Designing a minibinder against a DUF1428 domain-containing protein

This site posed a problem of mixed chemistry. On the target, a DUF1428 domain-containing protein from Rhodobacterales, aromatic side chains lay among acidic and basic ones, beside loop backbone that offered hydrogen bonds. A binder had to cover the greasy parts without stranding the polar groups.

Target sequence: MDFIDCMLAPVDATRLDAYKDFAAKVDAAFIKHGALEVVDCLAEDVPDGEVTSLPKAVALKEGEVVGFAWIRWPSREVRDAAYEKVFSEDPSLNEFPFDGKRMIFGGFTPIVDLMAN

Starting minibinder, 94 residues: SEERAEALAEFALELFERAGYNLSDEEREEAAKVLREIFEEAIESASSSSSFLFINFQVEDGELYAYFYSSRGSEIFQSSLSFEELKELAEARN

Predicted structure:
Amino acid sequence: MDFIDCMLAPVDATRLDAYKDFAAKVDAAFIKHGALEVVDCLAEDVPDGEVTSLPKAVALKEGEVVGFAWIRWPSREVRDAAYEKVFSEDPSLNEFPFDGKRMIFGGFTPIVDLMAN
Amino acid sequence: SEERAEALAEFALELFERAGYNLSDEEREEAAKVLREIFEEAIESASSSSSFLFINFQVEDGELYAYFYSSRGSEIFQSSLSFEELKELAEARN
């Protein structure tokens, strides 16, 4: 059964190139180790919200933008094994180009999974 | 695993060195052993309580911060070790 990871992070607007370089490396490594699909994004049209919002969720500071990514895995087992290998093969990926304390992350089971042709 | 813990230990030492905190070759060898044991235990502990995904390292004012991220639970683990503490633990192993 497919498994989905989701990540949000606050990215300093002066460090977008470093973030893109990091994302390209780690996302390629996820694909190498069995991810079916990886999409990594920077905020373009994200509301500030009153009660809550994506910016509030990561305690976004002035001069930062929200980064959003998701990974599709073919199973929980493939995903767990991939994290073991990706971060041991290139340990420099353990240094994030953003404040890791404000990153939020979770794994999800799809309950509706539709694809346009 | 032992392989991941070894890679993390070497990288953590590189981060300290990049920040200007250097050890002699002998001190570095012992510090690497201390770090491997710490990371092995952390990885094993995280695996037993939740899915362990990755670690984020930061060095700030001579302290190494490791943030463990689990995708199964809402828990984010934080651990820290100062350069001074690392030296003390490495010396204690001699």
């Amino acid at each position: 059964m497919d498994f989905i990871d989701c990540m949000l992070a606050p990215v300093d607007a002066t460090r977008l190139d470093a973030y893109k370089d990091f994302a390209a490396k780690v996302d390629a490594a996820f694909i190498k180790h069995g991810a079916l699909e990886v999409v990594d994004c920077l905020a373009e049209d994200v509301p500030d919200g009153e009660v809550t919002s994506l910016p509030k969720a990561v305690a976004l500071k002035e001069g930062e933008v929200v980064g959003f990514a998701w990974i599709r895995w073919p199973s929980r087992e493939v995903r767990d094994a991939a994290y073991e290998k990706v971060f041991s093969e290139d340990p420099s990926l353990n240094e994030f180009p953003f404040d890791g304390k404000r990153m939020i992350f979770g794994g999800f089971t799809p309950i509706v999974d539709l694809m346009a042709n | 695993s032992e392989e991941r813990a070894e890679a993390l230990a070497e990288f953590a030492l590189e981060l300290f060195e990049r920040a200007g905190y250097n050890l002699s070759d002998e001190e570095r060898e012992e510090a690497a052993k201390v770090l491997r044991e710490i990371f092995e235990e952390a990885i094993e502990s995280a695996s037993s309580s939740s899915s362990f995904l990755f670690i984020n390292f930061q060095v700030e004012d001579g302290e190494l911060y490791a943030y463990f991220y689990s995708s199964r639970g809402s828990e984010i683990f934080q651990s820290s070790l100062s350069f001074e503490e690392l030296k003390e633990l490495a010396e204690a192993r001699n």

All structures and binding effects described here came from computation rather than experiment. Each trial mutated the best design up to that point, called the baseline, and was compared with it.

Trial 1. Mutating F to L at position 57, in the binder's first strand, was predicted to boost binding. F57 had rested against target N94 and shared a backbone hydrogen bond with it. Leucine kept only the bond, so the ring appeared dispensable, although the contacts did not explain the gain. L57 entered the baseline.

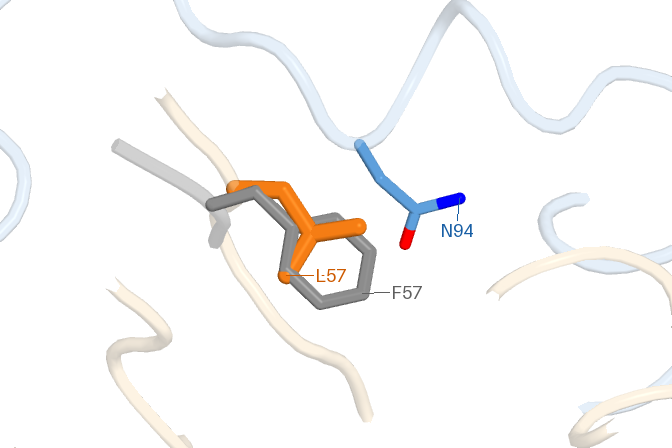
The F57L mutation beside target N94, with the old side chain gray, the new one orange and target residues blue. Each close-up shows one of several predicted models, with close polar atoms joined by dashes; the text counts only contacts that most of the models share.

Trial 2. Together, R to D at position 4, R to G at position 18 and N to S at position 56 came out far behind in the prediction. In the first helix, R4 and R18 had formed salt bridges with target E84 and E95, while N56, on the first strand, had hydrogen-bonded to the backbone of target F96. No reliable pose emerged, and no single mutation could be blamed.

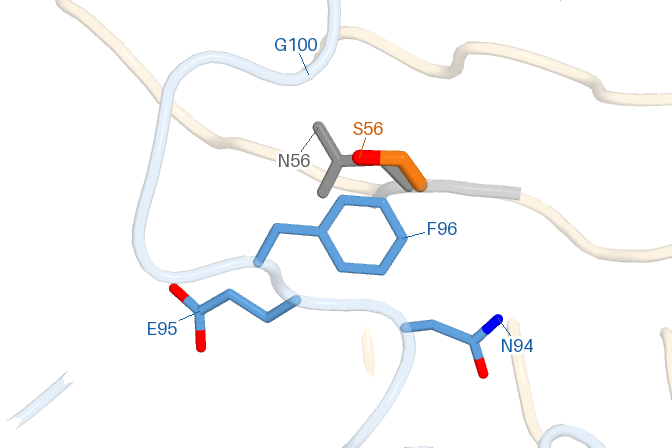
The N56S mutation with target N94, E95, F96 and G100.

Trial 3. The predicted effect of F to H at position 11, in the first helix, was negative. F11 had lain across target P91, S92 and E95, and the mutant could not be placed with confidence. The smaller, more polar ring may have covered that patch less well in this baseline.

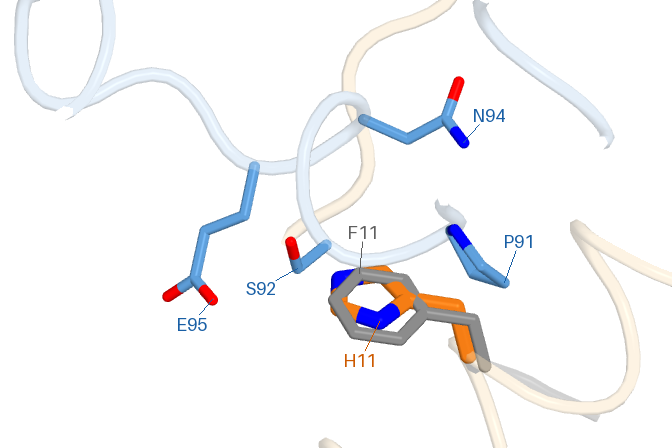
The F11H mutation with target P91, S92, N94 and E95.

Trial 4. Combining S to R at position 1, R to G at position 4 and F to W at position 54 was computed to be strongly unfavorable. Binder S1 and R4 had engaged target E84, and F54, on the first strand, had nestled among target Y83, F87, F96, M103 and F105. The binding mode became uncertain. Tryptophan may have crowded that cluster, or glycine loosened the helix.

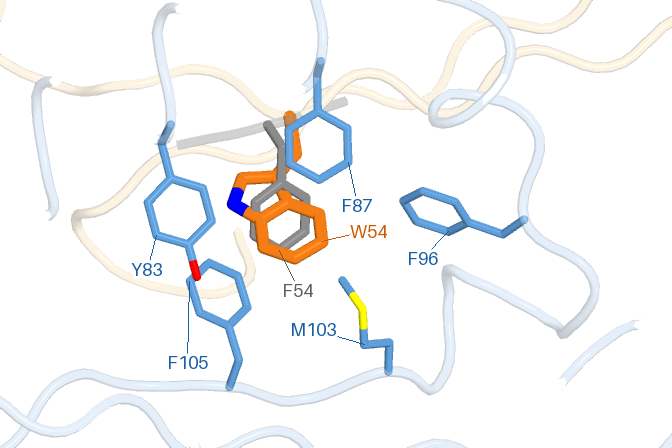
The F54W mutation with target Y83, F87, F96, M103 and F105.

Trial 5. Changing I to L at position 55, in the first strand, left predicted binding about level. Isoleucine had only grazed target N94 and F96. Leucine settled against N94, but binder Y69 lost its packing against target G100, possibly an even exchange. The baseline kept I55.

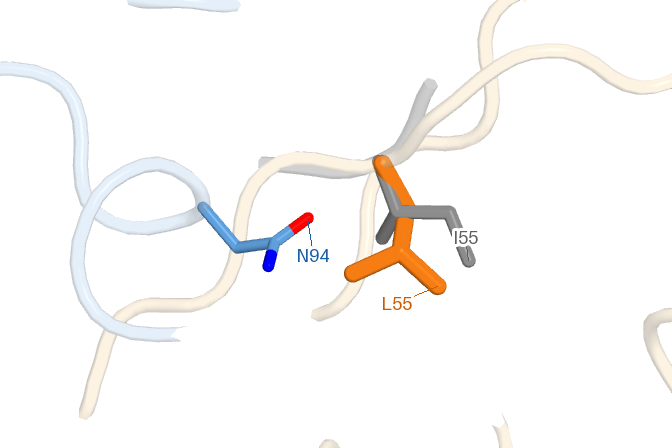
The I55L mutation beside target N94.

Trial 6. Mutating F to E at position 11 was predicted to diminish binding. Glutamate still touched target P91, but gave up the packing against S92 and E95 and brought a negative charge close to E95. That repulsion probably outweighed the contacts gained by binder R4 and L15.

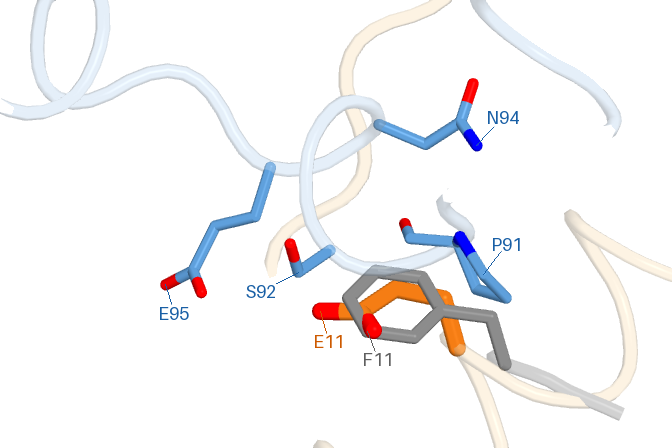
The F11E mutation with target P91, S92, N94 and E95.

Trial 7. With A to K at position 7, in the first helix, the prediction hardly moved. Alanine had touched target S88 and P91, whereas lysine retained only P91 and formed no salt bridge. Binder S1 also lost a hydrogen bond to target E84. The mutation was dropped.

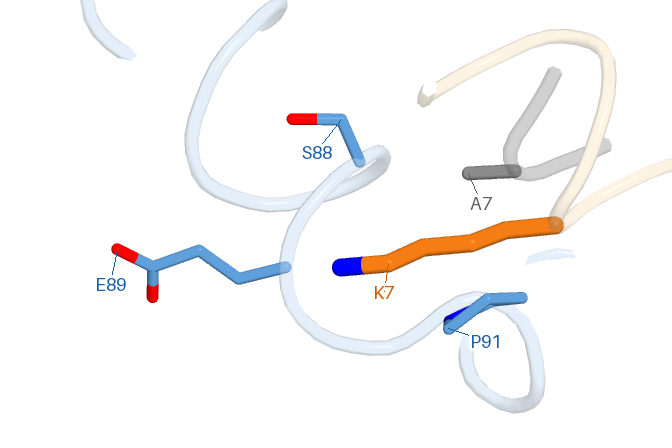
The A7K mutation with target S88, E89 and P91.

Trial 8. The mutation S to E at position 71, in a binder loop, was computed to be neutral. Serine had scarcely reached target R76 and R79, while glutamate formed salt bridges with both. Such pairs may only repay the cost of pulling charges out of water. S71 stayed.

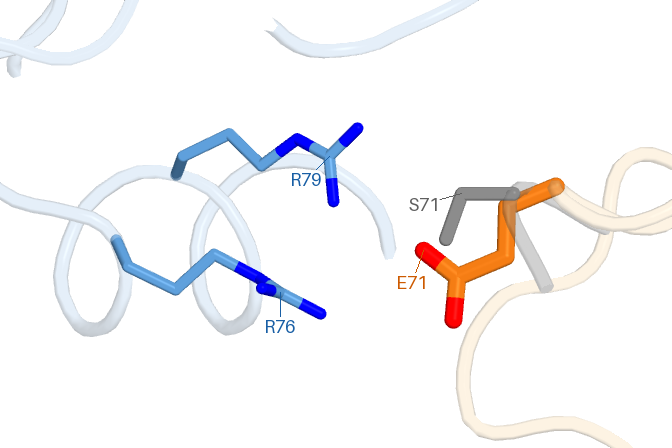
The S71E mutation with target R76 and R79.

Trial 9. Changing R to I at position 18, in the first helix, came out behind in the prediction. The arginine's salt bridge with target E95 disappeared, and isoleucine found no lasting contact. This suggested that E95 was better served by a long, positively charged partner.

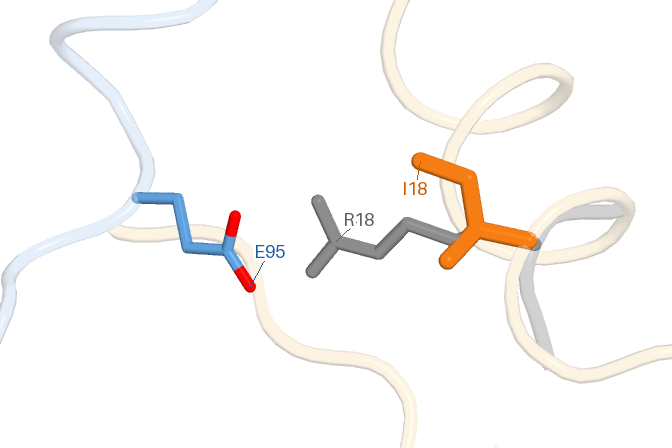
The R18I mutation near target E95.

Trial 10. For R to W at position 4, A to S at position 7 and N to Q at position 56, the joint predicted effect was positive. W4 gave up the salt bridge with target E84 but spread its broad ring over E84, F87 and S88. S7, small like alanine, still fitted against target S88 and P91 and added a hydrogen bond to the S88 backbone. Q56 kept the packing against target F96 but lost the backbone bond there. The mutations shared the credit and all entered the baseline.

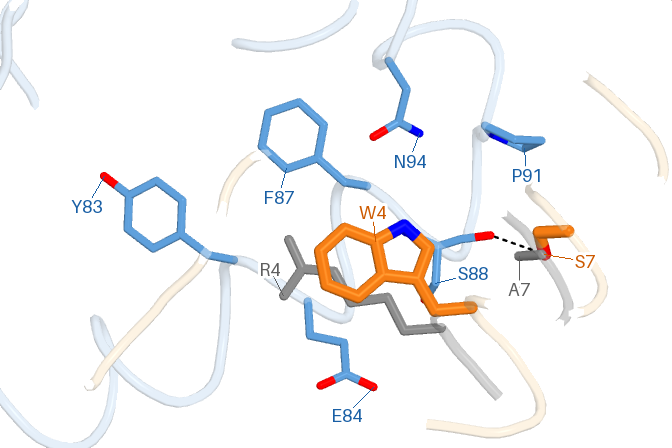
The R4W and A7S mutations with target Y83, E84, F87, S88, P91 and N94.

Trial 11. A design with F to H at position 11, F to I at position 52 and Q to E at position 78 came out ahead in the prediction. H11 preserved the packing against target P91, S92 and E95 and added a hydrogen bond to E95. In a binder loop, I52 kept target Y83 and F105 and also reached R79, while E78, on the third strand, merely brushed target K101. Binder Q56 gained a hydrogen bond to the target F98 backbone, and Y69 lost one to G100. All three mutations were carried forward. Since histidine alone had fared worse in trial 3, either its effect depended on its surroundings or its companions compensated.

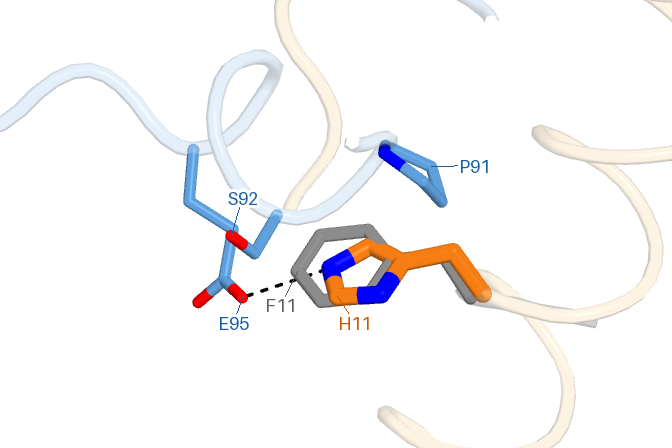
The F11H mutation with target P91, S92 and E95.

Trial 12. Together, W to M at position 4, Q to R at position 56 and Y to Q at position 69 were predicted to diminish binding sharply. Besides W4's broad contact, the mutations put at risk Q56's hydrogen bonds to the target backbone at F98 and G100, and the hold of second-strand Y69 on target F96, G100 and K101. No trustworthy complex was obtained, leaving the individual effects unresolved.

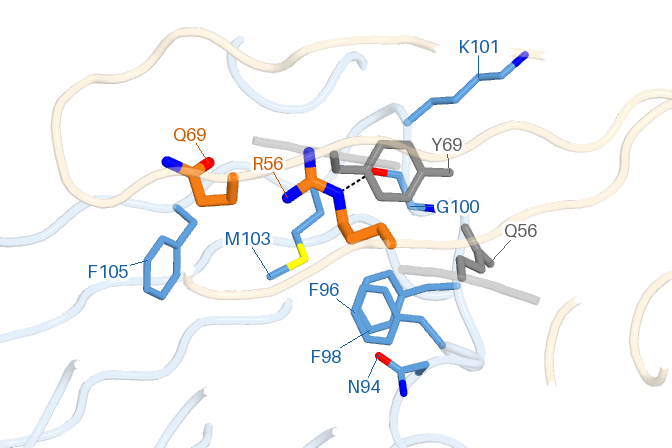
The Q56R and Y69Q mutations with target F96, F98, G100 and K101.

Trial 13. The combination of I to V at position 55, Q to P at position 56 and Y to W at position 69 was computed to be highly unfavorable. The binder shifted. V55 lost the backbone hydrogen bond to target N94, P56 could not replace glutamine's hydrogen bonds, and W69 moved onto target M103, I104 and F105. Proline, which fits strands poorly, was one plausible cause.

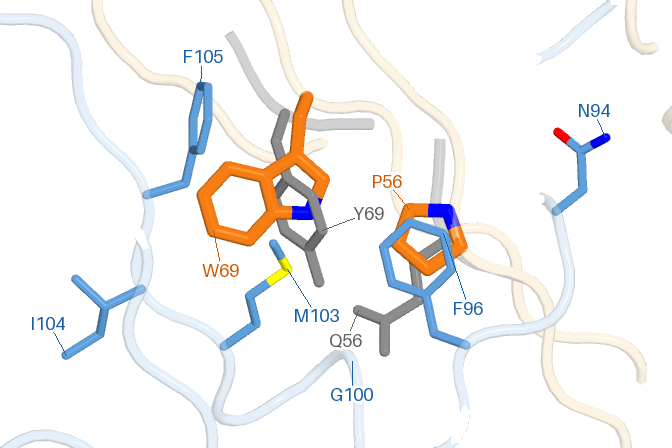
The Y69W and Q56P mutations, with the old binder laid onto the new pose, near target F96, G100, M103, I104 and F105.

Trial 14. Mutating W to Y at position 4, L to K at position 15 and E to S at position 78 had a large negative predicted effect. In the first helix, W4 had covered target E84, F87 and S88 and L15 had leaned on E95, whereas E78 had made little contact. The mutant's placement was too doubtful to reveal which change mattered.

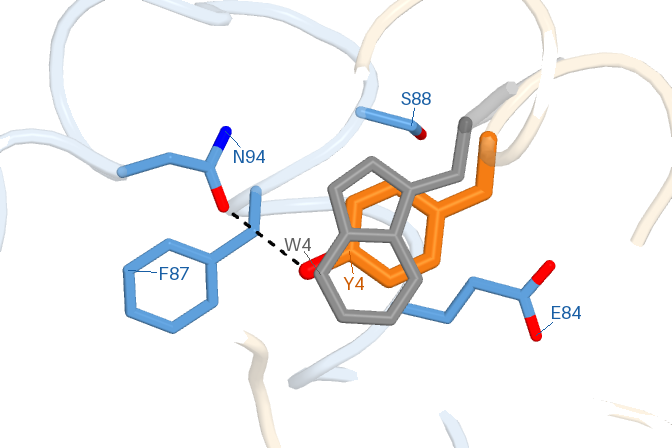
The W4Y mutation with target E84, F87, S88 and N94.

Trial 15. Changing L to R at position 15 made no clear difference to predicted binding. Arginine kept the packing against target E95 and added a salt bridge, but binder R18 lost its own bridge to that residue. One arginine seemed simply to replace the other, and L15 was retained.

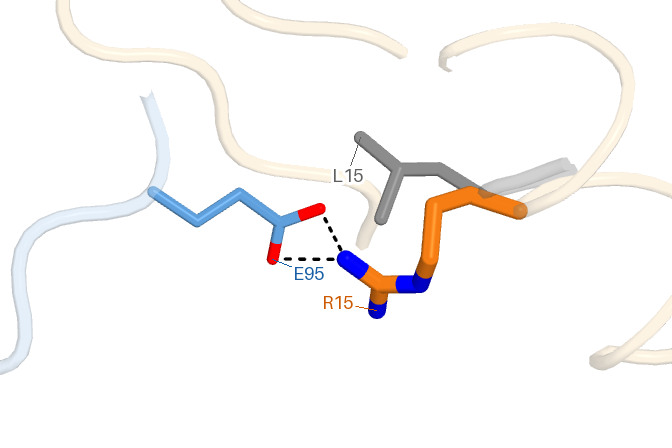
The L15R mutation beside target E95.

Trial 16. The prediction was essentially unchanged by E to K at position 37, in the second helix. Neither residue made persistent contact with the target, which probably explained why reversing the charge mattered so little. The baseline stood.

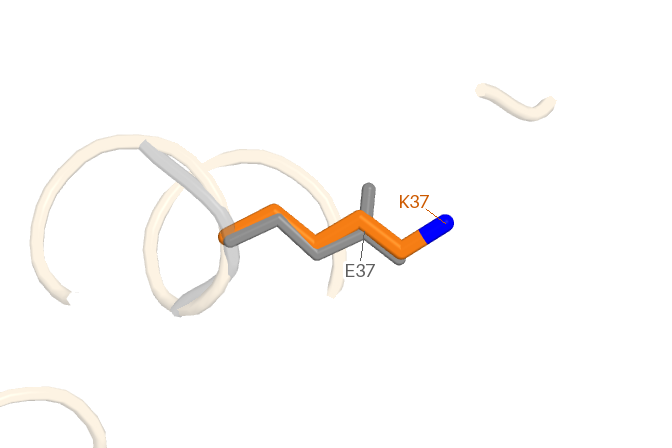
The E37K mutation, with no target residue close enough to be drawn.

Trial 17. On its own, I to V at position 55 came out far behind in the prediction, with no dependable pose. I55 had bonded to target N94 through its backbone, which valine also possesses, so the contacts did not explain the loss. The larger side chain may have supported the strand, consistent with leucine being tolerated earlier. Valine might therefore also have contributed to the result of trial 13.

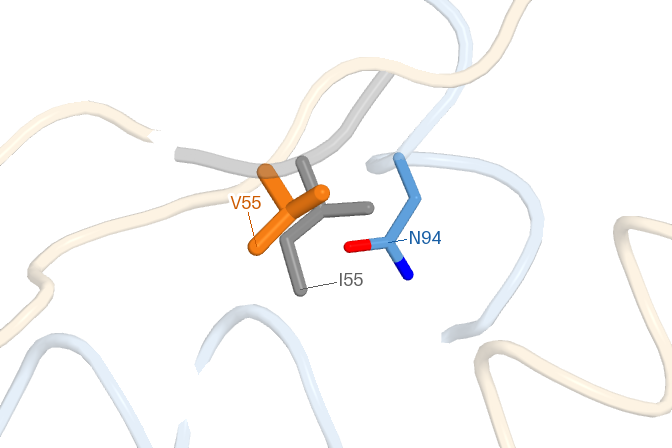
The I55V mutation beside target N94.

The best design was the baseline from trial 11, carrying W4, S7, H11, I52, Q56, L57 and E78. It came out far ahead of the start in the prediction, with a confidently modelled interface.

Final sequence: SEEWAESLAEHALELFERAGYNLSDEEREEAAKVLREIFEEAIESASSSSSILFIQLQVEDGELYAYFYSSRGSEIFESSLSFEELKELAEARN

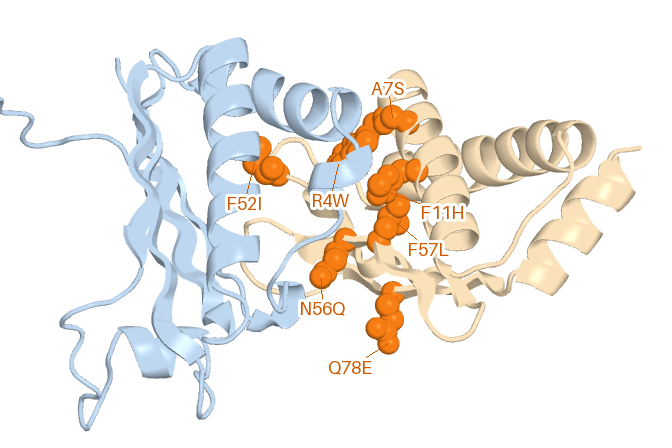
The whole final complex, with the target pale blue, the binder pale orange and side chains that differ from the start as orange spheres.

For this target, the predictions favored a helix and a sheet working together. Along the binder's first helix, they favored a broad ring at position 4 over target E84, F87 and S88, a small hydrogen-bonding residue at 7, a ring at 11 and arginine at 18 facing target E95. In and beside the sheet, the favored arrangement had I52 and F54 against the target's hydrophobic cluster, I55 and L57 presenting backbone to target N94, and Q56 and Y69 meeting the stretch from target F96 to K101. Several of these preferences rested only on combined mutations, and histidine at 11 was favored only in company.

The predictions argued against an acid at binder position 11, isoleucine in place of R18, and shortening position 55 to valine. Additional salt bridges from positions 15 and 71 brought no computed benefit.